Designing a nanobody against a DUF7662 domain-containing protein

The binder covered a surface where helices met strands and a loop on a DUF7662 domain-containing protein from Phenylobacterium sp. This patch mixed charged side chains with exposed hydrophobic ones. The binder was a 118-residue nanobody (VHH), numbered here sequentially rather than by an antibody scheme.

Target sequence: MGKYDPLRAYLRRKRGEPVELSFDDLERILHALLPKGAQHHDWWSNDVADDAKTVQHHAWLDAGYEATLLPGERVSFRRRSPPA

Starting design: EVQLVESGGGLVQPGGSLRLSCAASDYGAIFHSRGWYRQAPGKGREFVAAIFPSGSIYYADSVKGRFTISRDNSKNTVYLQMNSLRAEDTAVYYCAADLLSDLFKDYWGQGTQVTVSS

Structure prediction before any mutation:
């Protein structure tokens, strides 16, 4: 069971609908603290090469979402658009 | 236990307006999200609009510019103002919410019928 698997499960339940979660909400879903790196936009990057994906990227990318870090320790999750 | 009760549905002509309300029965509940969904005959349930604790609002593309979600926390109620209604807006409209304390538990209303017909 990966640390971020509960987030992937939560987002799969949402089925591409818009979702916004605070860091507190995320930590509640994970039953764990977010690392300090989560304060930086790069931690939430969506344009990672498949062979370079880290554990957290799998949580939202595999659920069909893209993540955007917002001011005030919040994250917006939106349906991943296919390339134009 | 949280109960959500929708009201305001009905029959309306194309181009008309309706305002849906969704009252929550438990004033002690703290919600994470409040939203509206709809289901037309023979189709799956689709997202319409949601409002989050930050005040951020999201709409389905098909309703942007015509529908407005709002909330009145003093009445524990969310609203959906539907303007410029079209036949394709005909559906049962459901309100939905999740609790801040348990984001995996969703609550749904019984639904209210909206019919747009000449």
């Amino acid at each position: 069971m990966g640390k971020y698997d509960p987030l992937r499960a939560y987002l799969r339940r949402k089925r591409g609908e818009p979702v916004e979660l605070s860091f507190d909400d995320l930590e509640r879903i994970l039953h764990a603290l977010l690392p300090k790196g989560a304060q930086h936009h790069d931690w939430w990057s969506n344009d990672v090469a498949d062979d370079a994906k880290t554990v957290q990227h799998h949580a939202w990318l595999d659920a069909g979402y893209e993540a955007t870090l917002l001011p005030g320790e919040r994250v917006s999750f939106r349906r991943r658009s296919p390339p134009a | 236990e949280v109960q959500l009760v929708e009201s305001g549905g009905g029959l309306v002509q194309p181009g008309g307006s309706l305002r849906l309300s969704c009252a929550a029965s438990d004033y002690g509940a703290i919600f994470h999200s409040r939203g509206w969904y709809r289901q037309a005959p023979g189709k799956g349930r689709e997202f319409v609009a949601a409002i989050f604790p930050s005040g951020s609002i999201y709409y389905a593309d098909s309703v942007k510019g015509r529908f407005t979600i709002s909330r009145d926390n003093s009445k524990n109620t969310v609203y959906l103002q539907m303007n410029s209604l079209r036949a394709e807006d005909t559906a049962v409209y459901y309100c939905a919410a999740d609790l801040l304390s348990d984001l995996f538990k969703d609550y749904w209303g019984q639904g209210t019928q909206v019919t747009v017909s000449s």

The nanobody's CDR2 lay on the target's strands around Glu20, and its CDR3 met the helical residues Tyr10, Arg13, Lys14, Asp25 and Ile29. Framework residues Tyr37 and Phe47 covered the target loop at Glu17 and Pro18. All structures and outcomes were computed, not measured, with each effect judged by comparing predicted interfaces. Every step began from the best design so far, and every replacement was in the binder.

Step 1. Ser101Arg changed a CDR3 residue that had no steady contact with the target. The mutation was predicted to compromise affinity and was dropped. Arginine found no partner either. Nearby, binder Leu103 gained a backbone hydrogen bond to target Arg13, while binder Phe104 stopped packing against it. These small shifts did not clearly explain the result.

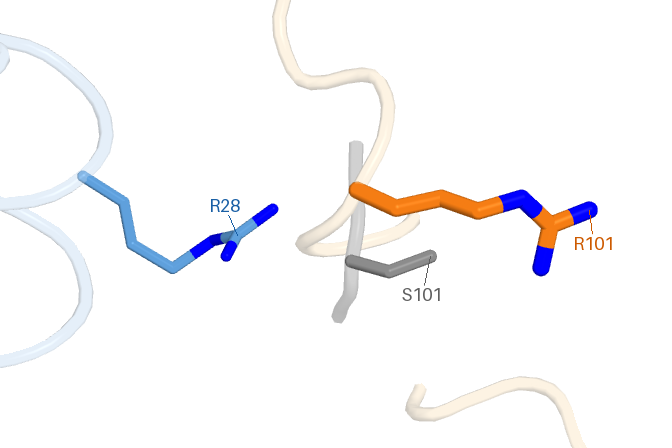
Ser101Arg near target Arg28, with the old side chain gray, the new one orange and target residues blue. These views use one predicted model apiece and draw its polar contacts as dashes; the discussion ignores those that don't recur across predictions.

Step 2. Tyr58Gln replaced a CDR2 tyrosine that rested against target Pro18 and Arg78 and hydrogen-bonded to Glu20 and Ser76. The change was predicted to hurt binding badly and was discarded. The variant could not be placed reliably on the target. Glutamine can form hydrogen bonds, but it probably lacked the reach and flat packing surface of the tyrosine.

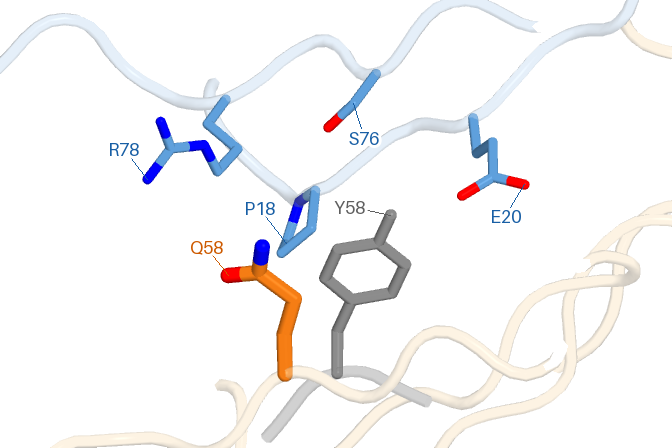
Tyr58Gln with target Pro18, Glu20, Ser76 and Arg78.

Step 3. Ser54His in CDR2 was paired with Leu103Tyr in CDR3. The serine had hydrogen-bonded to target Glu20 and lain against Arg74, while the leucine had touched Tyr10, Asp25 and Ile29. Modelled binding under this pair was impaired, and neither was kept. His54 bonded to target Arg74 instead of Glu20. Tyr103 exchanged Asp25 for Arg28, and binder Phe104 lost its hold on Tyr10 and Arg13. Either larger side chain may have disturbed the fit.

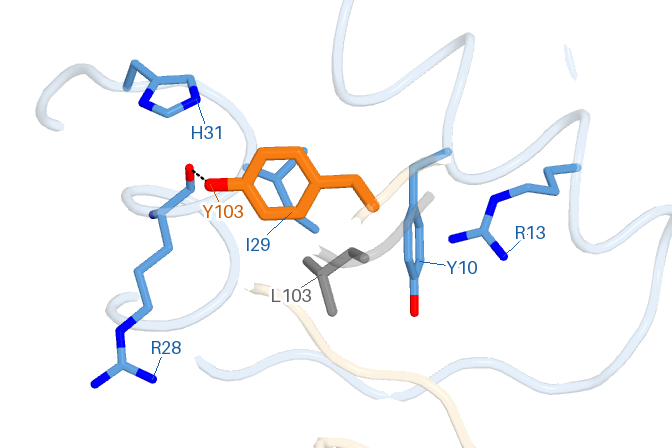
Leu103Tyr with target Tyr10, Arg13, Arg28 and Ile29, the old binder overlaid on the new pose.

Step 4. Asp98Trp replaced a CDR3 aspartate that formed a salt bridge with target Lys14. With it, the binder was predicted to rank far below the best design so far, and it was set aside. No dependable binding arrangement emerged. The bulky indole ring may have been too large for the space beside the target helix.

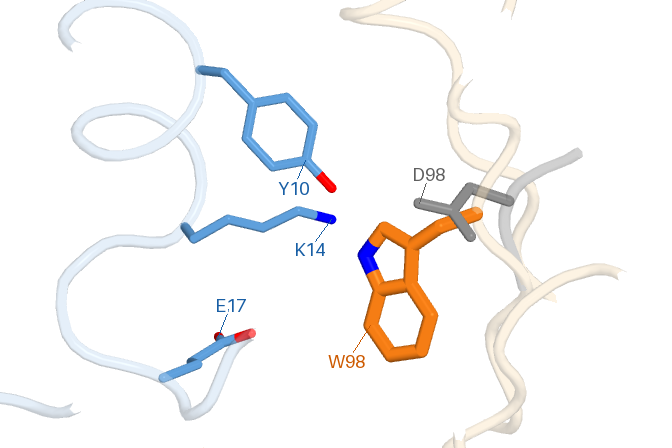
Asp98Trp overlaid on the earlier pose, with target Tyr10, Lys14 and Glu17.

Step 5. Phe52Tyr altered the CDR2 ring lying on target Val19 and Glu20, and Leu103Val shortened the CDR3 side chain touching Tyr10, Asp25 and Ile29. The mutations were predicted to compromise affinity severely and were dropped. The model left the binder's position uncertain. An added hydroxyl or a shorter reach could each have spoiled hydrophobic packing, and the two effects could not be separated.

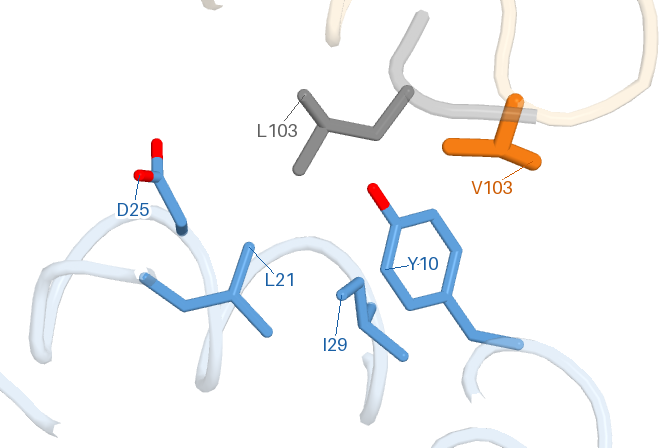
Leu103Val overlaid on the earlier pose, with target Tyr10, Leu21, Asp25 and Ile29.

Step 6. Ile57Thr changed a CDR2 residue with no steady target contact, and Asp98Thr removed the CDR3 salt bridge to target Lys14. The change was predicted to help binding, and both replacements were carried forward. Neither threonine held a steady contact, although binder Leu103 gained a backbone hydrogen bond to target Tyr10. The salt bridge was evidently dispensable here, which pointed to bulk as the trouble with Trp98. CDR3 may have settled better, but neither replacement could be credited alone.

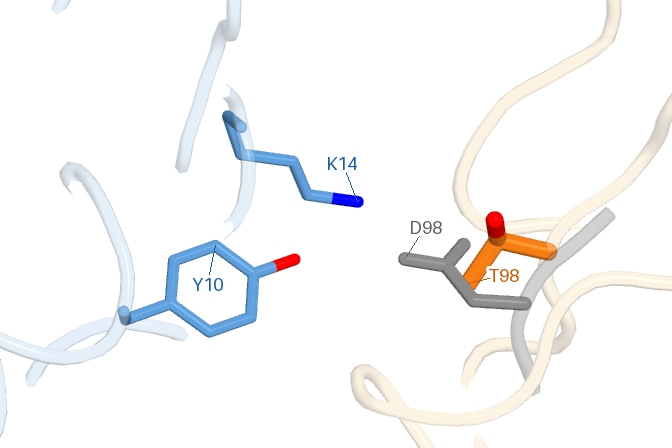
Asp98Thr with target Tyr10 and Lys14.

Step 7. Pro53Ser replaced a CDR2 proline that only grazed target Arg74. Predicted binding under Pro53Ser was improved, and this became the best design so far. Ser53 hydrogen-bonded to Arg74, while His32 in CDR1 lost its bond to target Asp25. A small hydroxyl group probably suited the arginine's guanidinium, to which the proline side chain could offer no hydrogen bond.

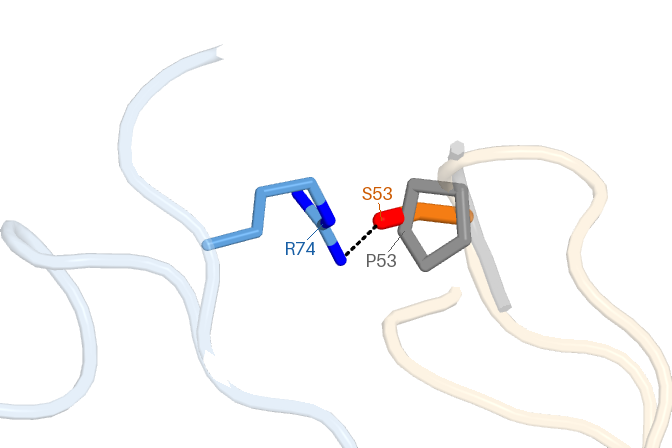
Pro53Ser with target Arg74.

Step 8. Leu100Phe and Leu103Phe put two rings into CDR3. Leu100 had made a backbone hydrogen bond to target Arg28, and Leu103 had made one to Tyr10 while packing against Tyr10, Asp25 and Ile29. With both, the binder likely ranked far below the best design so far, so the leucines stayed. Phe100 kept its bond, whereas Phe103 added packing on Arg28 but lost the Tyr10 bond. Binder His32 regained target Asp25, and Ser53 let go of Arg74. The extra bulk may have shifted the binder enough to affect CDR2.

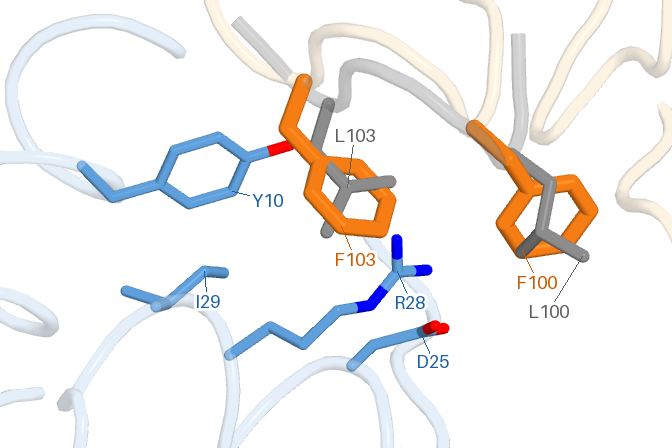
Leu100Phe and Leu103Phe with target Tyr10, Asp25, Arg28 and Ile29.

Step 9. Phe52Lys replaced the CDR2 ring that covered target Val19 and Glu20. The mutation was predicted to compromise affinity heavily and was not kept. No convincing complex was obtained. Although lysine could in principle pair with Glu20, this position seemed to need a flat, nonpolar surface against the strand.

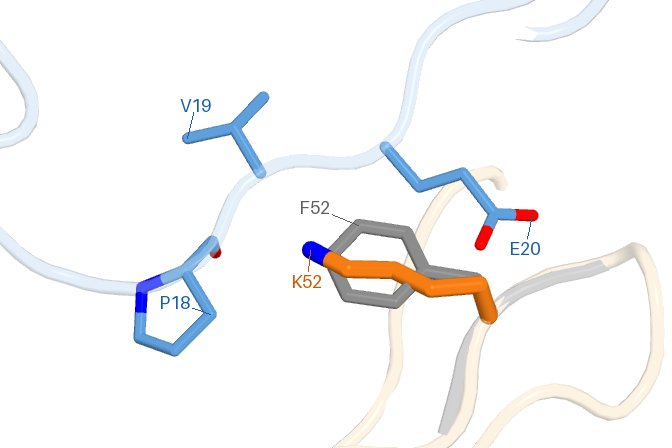
Phe52Lys overlaid on the earlier pose, with target Pro18, Val19 and Glu20.

Step 10. Ser53Glu and Tyr58His were made together in CDR2. The serine had bonded to target Arg74, and the tyrosine had packed against Pro18, Glu20 and Arg78 and bonded to Glu20 and Ser76. The change was predicted to hurt binding greatly and was discarded. Glu53 made no steady contact, despite the nearby arginine, and His58 touched only Pro18. Both positions lost their hydrogen bonds, so either could have contributed.

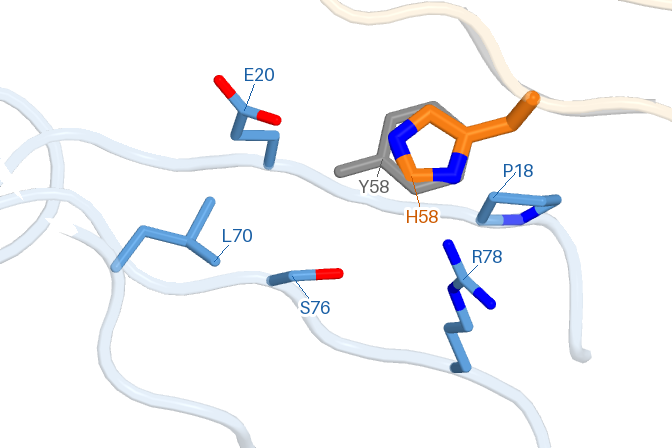
Tyr58His with target Pro18, Glu20, Ser76 and Arg78.

Step 11. Ser54Asn enlarged the CDR2 residue that bonded to target Glu20 and lay against Arg74. Computed binding under Ser54Asn was impaired, so the serine stayed. Asn54 retained both contacts, but the neighbouring Ser53 lost its bond to Arg74. The larger amide may have crowded this turn.

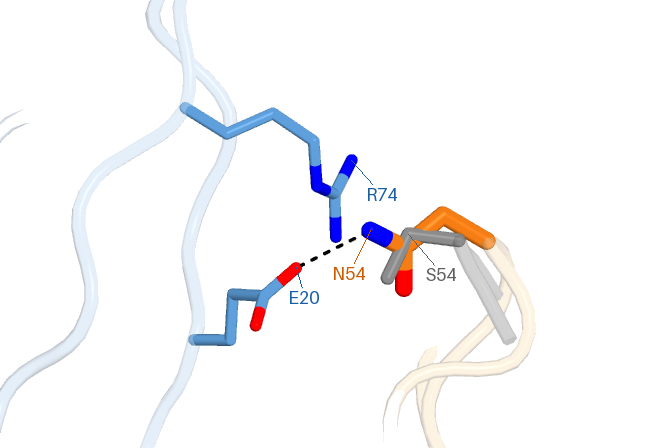
Ser54Asn with target Glu20 and Arg74.

Step 12. His32Asn changed the CDR1 residue bonded to the backbone of target Glu20. Alongside it, Leu103Ala trimmed the CDR3 leucine that sat against Tyr10, Asp25 and Ile29. With these, the binder was expected to rank below the best design so far, and both were dropped. Asn32 kept the backbone bond and added one to Arg74, but Ala103 merely brushed Leu21 and Asp25. Binder Leu100 lost its bond to target Arg28, and binder Asp106 its salt bridge to Lys14. A loosened CDR3 was a plausible cause, though neither replacement was tested alone.

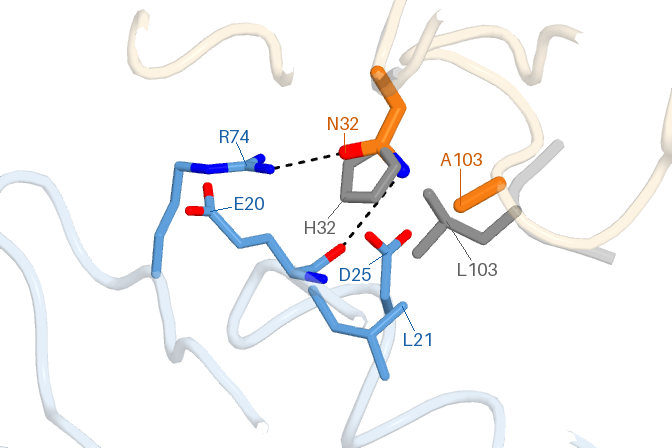
His32Asn and Leu103Ala with target Glu20, Leu21, Asp25 and Arg74, the old binder overlaid on the new pose.

Step 13. Phe52Gly removed the CDR2 ring from target Val19 and Glu20, and Ser56Thr added a methyl group to a serine bonded to Glu20. The mutations were predicted to compromise affinity sharply and were not kept. The binder had no well-defined position on the target. Loss of the ring would fit the result with Phe52Lys, although the threonine might also have mattered.

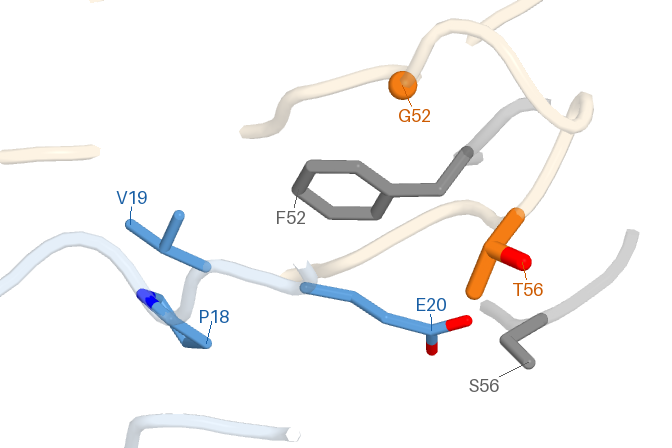
Phe52Gly and Ser56Thr overlaid on the earlier pose, with target Pro18, Val19 and Glu20.

Step 14. Ser54Arg put a long, positive side chain where the CDR2 serine met target Glu20 and Arg74. The change was predicted to hurt binding and was dropped. Arg54 lost the Glu20 bond and lay against Arg74, bringing like charges together, and binder Ser53 lost its bond to that arginine. Repulsion may have contributed, but the results with histidine and asparagine suggested that size mattered too.

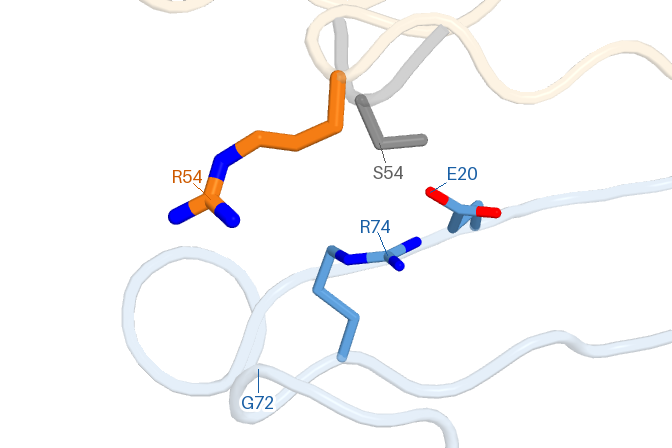
Ser54Arg with target Glu20, Gly72 and Arg74.

Step 15. Tyr58His was made alone, replacing the CDR2 tyrosine that engaged target Pro18, Glu20, Ser76 and Arg78. Predicted binding under Tyr58His was severely impaired, and the tyrosine stayed. His58 again reached only Pro18, and new packing between binder His32 and target Leu21 did not compensate. This replacement was therefore enough for a loss like that in step 10. Together with Tyr58Gln, it suggested that both the tyrosine's ring and its distant hydroxyl were needed.

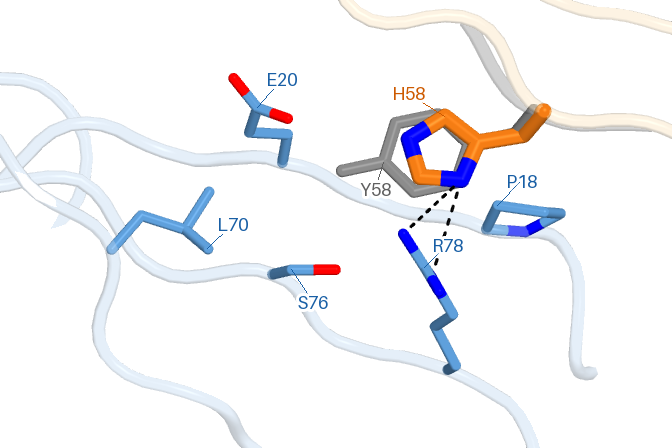
Tyr58His with target Pro18, Glu20, Leu70, Ser76 and Arg78.

Step 16. Ser101Arg was repeated on the updated design, where this CDR3 serine lightly touched target Arg28. With it, the binder likely ranked alongside the best design so far, and it was not adopted. Arg101 also only skimmed Arg28. The contacts did not explain why the penalty of step 1 was absent, but arginine brought no predicted benefit in either background.

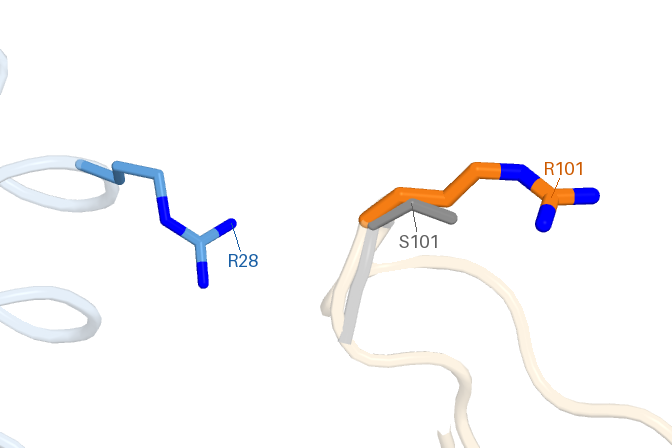
Ser101Arg with target Arg28.

The best design overall came from step 7 and carried Pro53Ser, Ile57Thr and Asp98Thr. It was predicted to bind far better than the start, with moderate confidence in its modelled interface.

Final design: EVQLVESGGGLVQPGGSLRLSCAASDYGAIFHSRGWYRQAPGKGREFVAAIFSSGSTYYADSVKGRFTISRDNSKNTVYLQMNSLRAEDTAVYYCAATLLSDLFKDYWGQGTQVTVSS

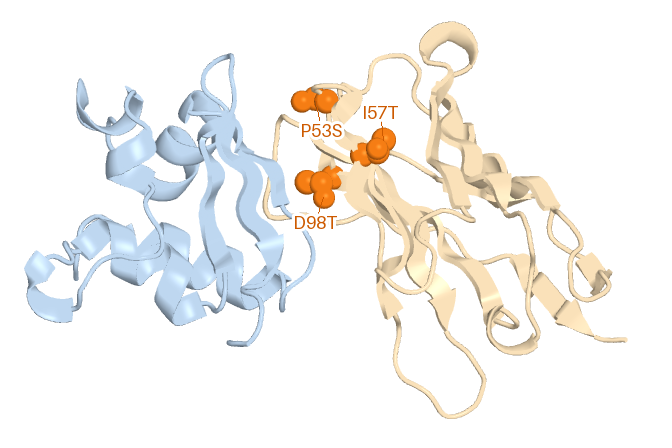
The final complex, with the target pale blue, the binder pale orange and side chains that differ from the start as orange spheres.

On the target's strands, the predictions favored two aromatic residues and a cluster of small hydroxyl groups. Binder Phe52 covered Val19 and Glu20, and Tyr58 spanned Pro18, Glu20, Ser76 and Arg78. Serines at 53, 54 and 56 supplied hydrogen bonds to target Arg74 and Glu20. Binder His32 held the Glu20 backbone, and framework Tyr37 and Phe47, never varied, covered the Glu17 and Pro18 loop.

On the helices, the predictions favored binder Leu103 and Phe104 against target Tyr10 and Ile29, supported by CDR3 backbone hydrogen bonds and a salt bridge from Asp106 to Lys14. Leucine looked the safest size at 103, although its alternatives were only tried in pairs. Threonine at 98, together with threonine at 57, was preferred despite the lost salt bridge. The predictions argued against replacing Phe52 or Tyr58, enlarging Ser54 and adding bulky rings to CDR3, and gave no support to adding positive charge beside the target's arginines.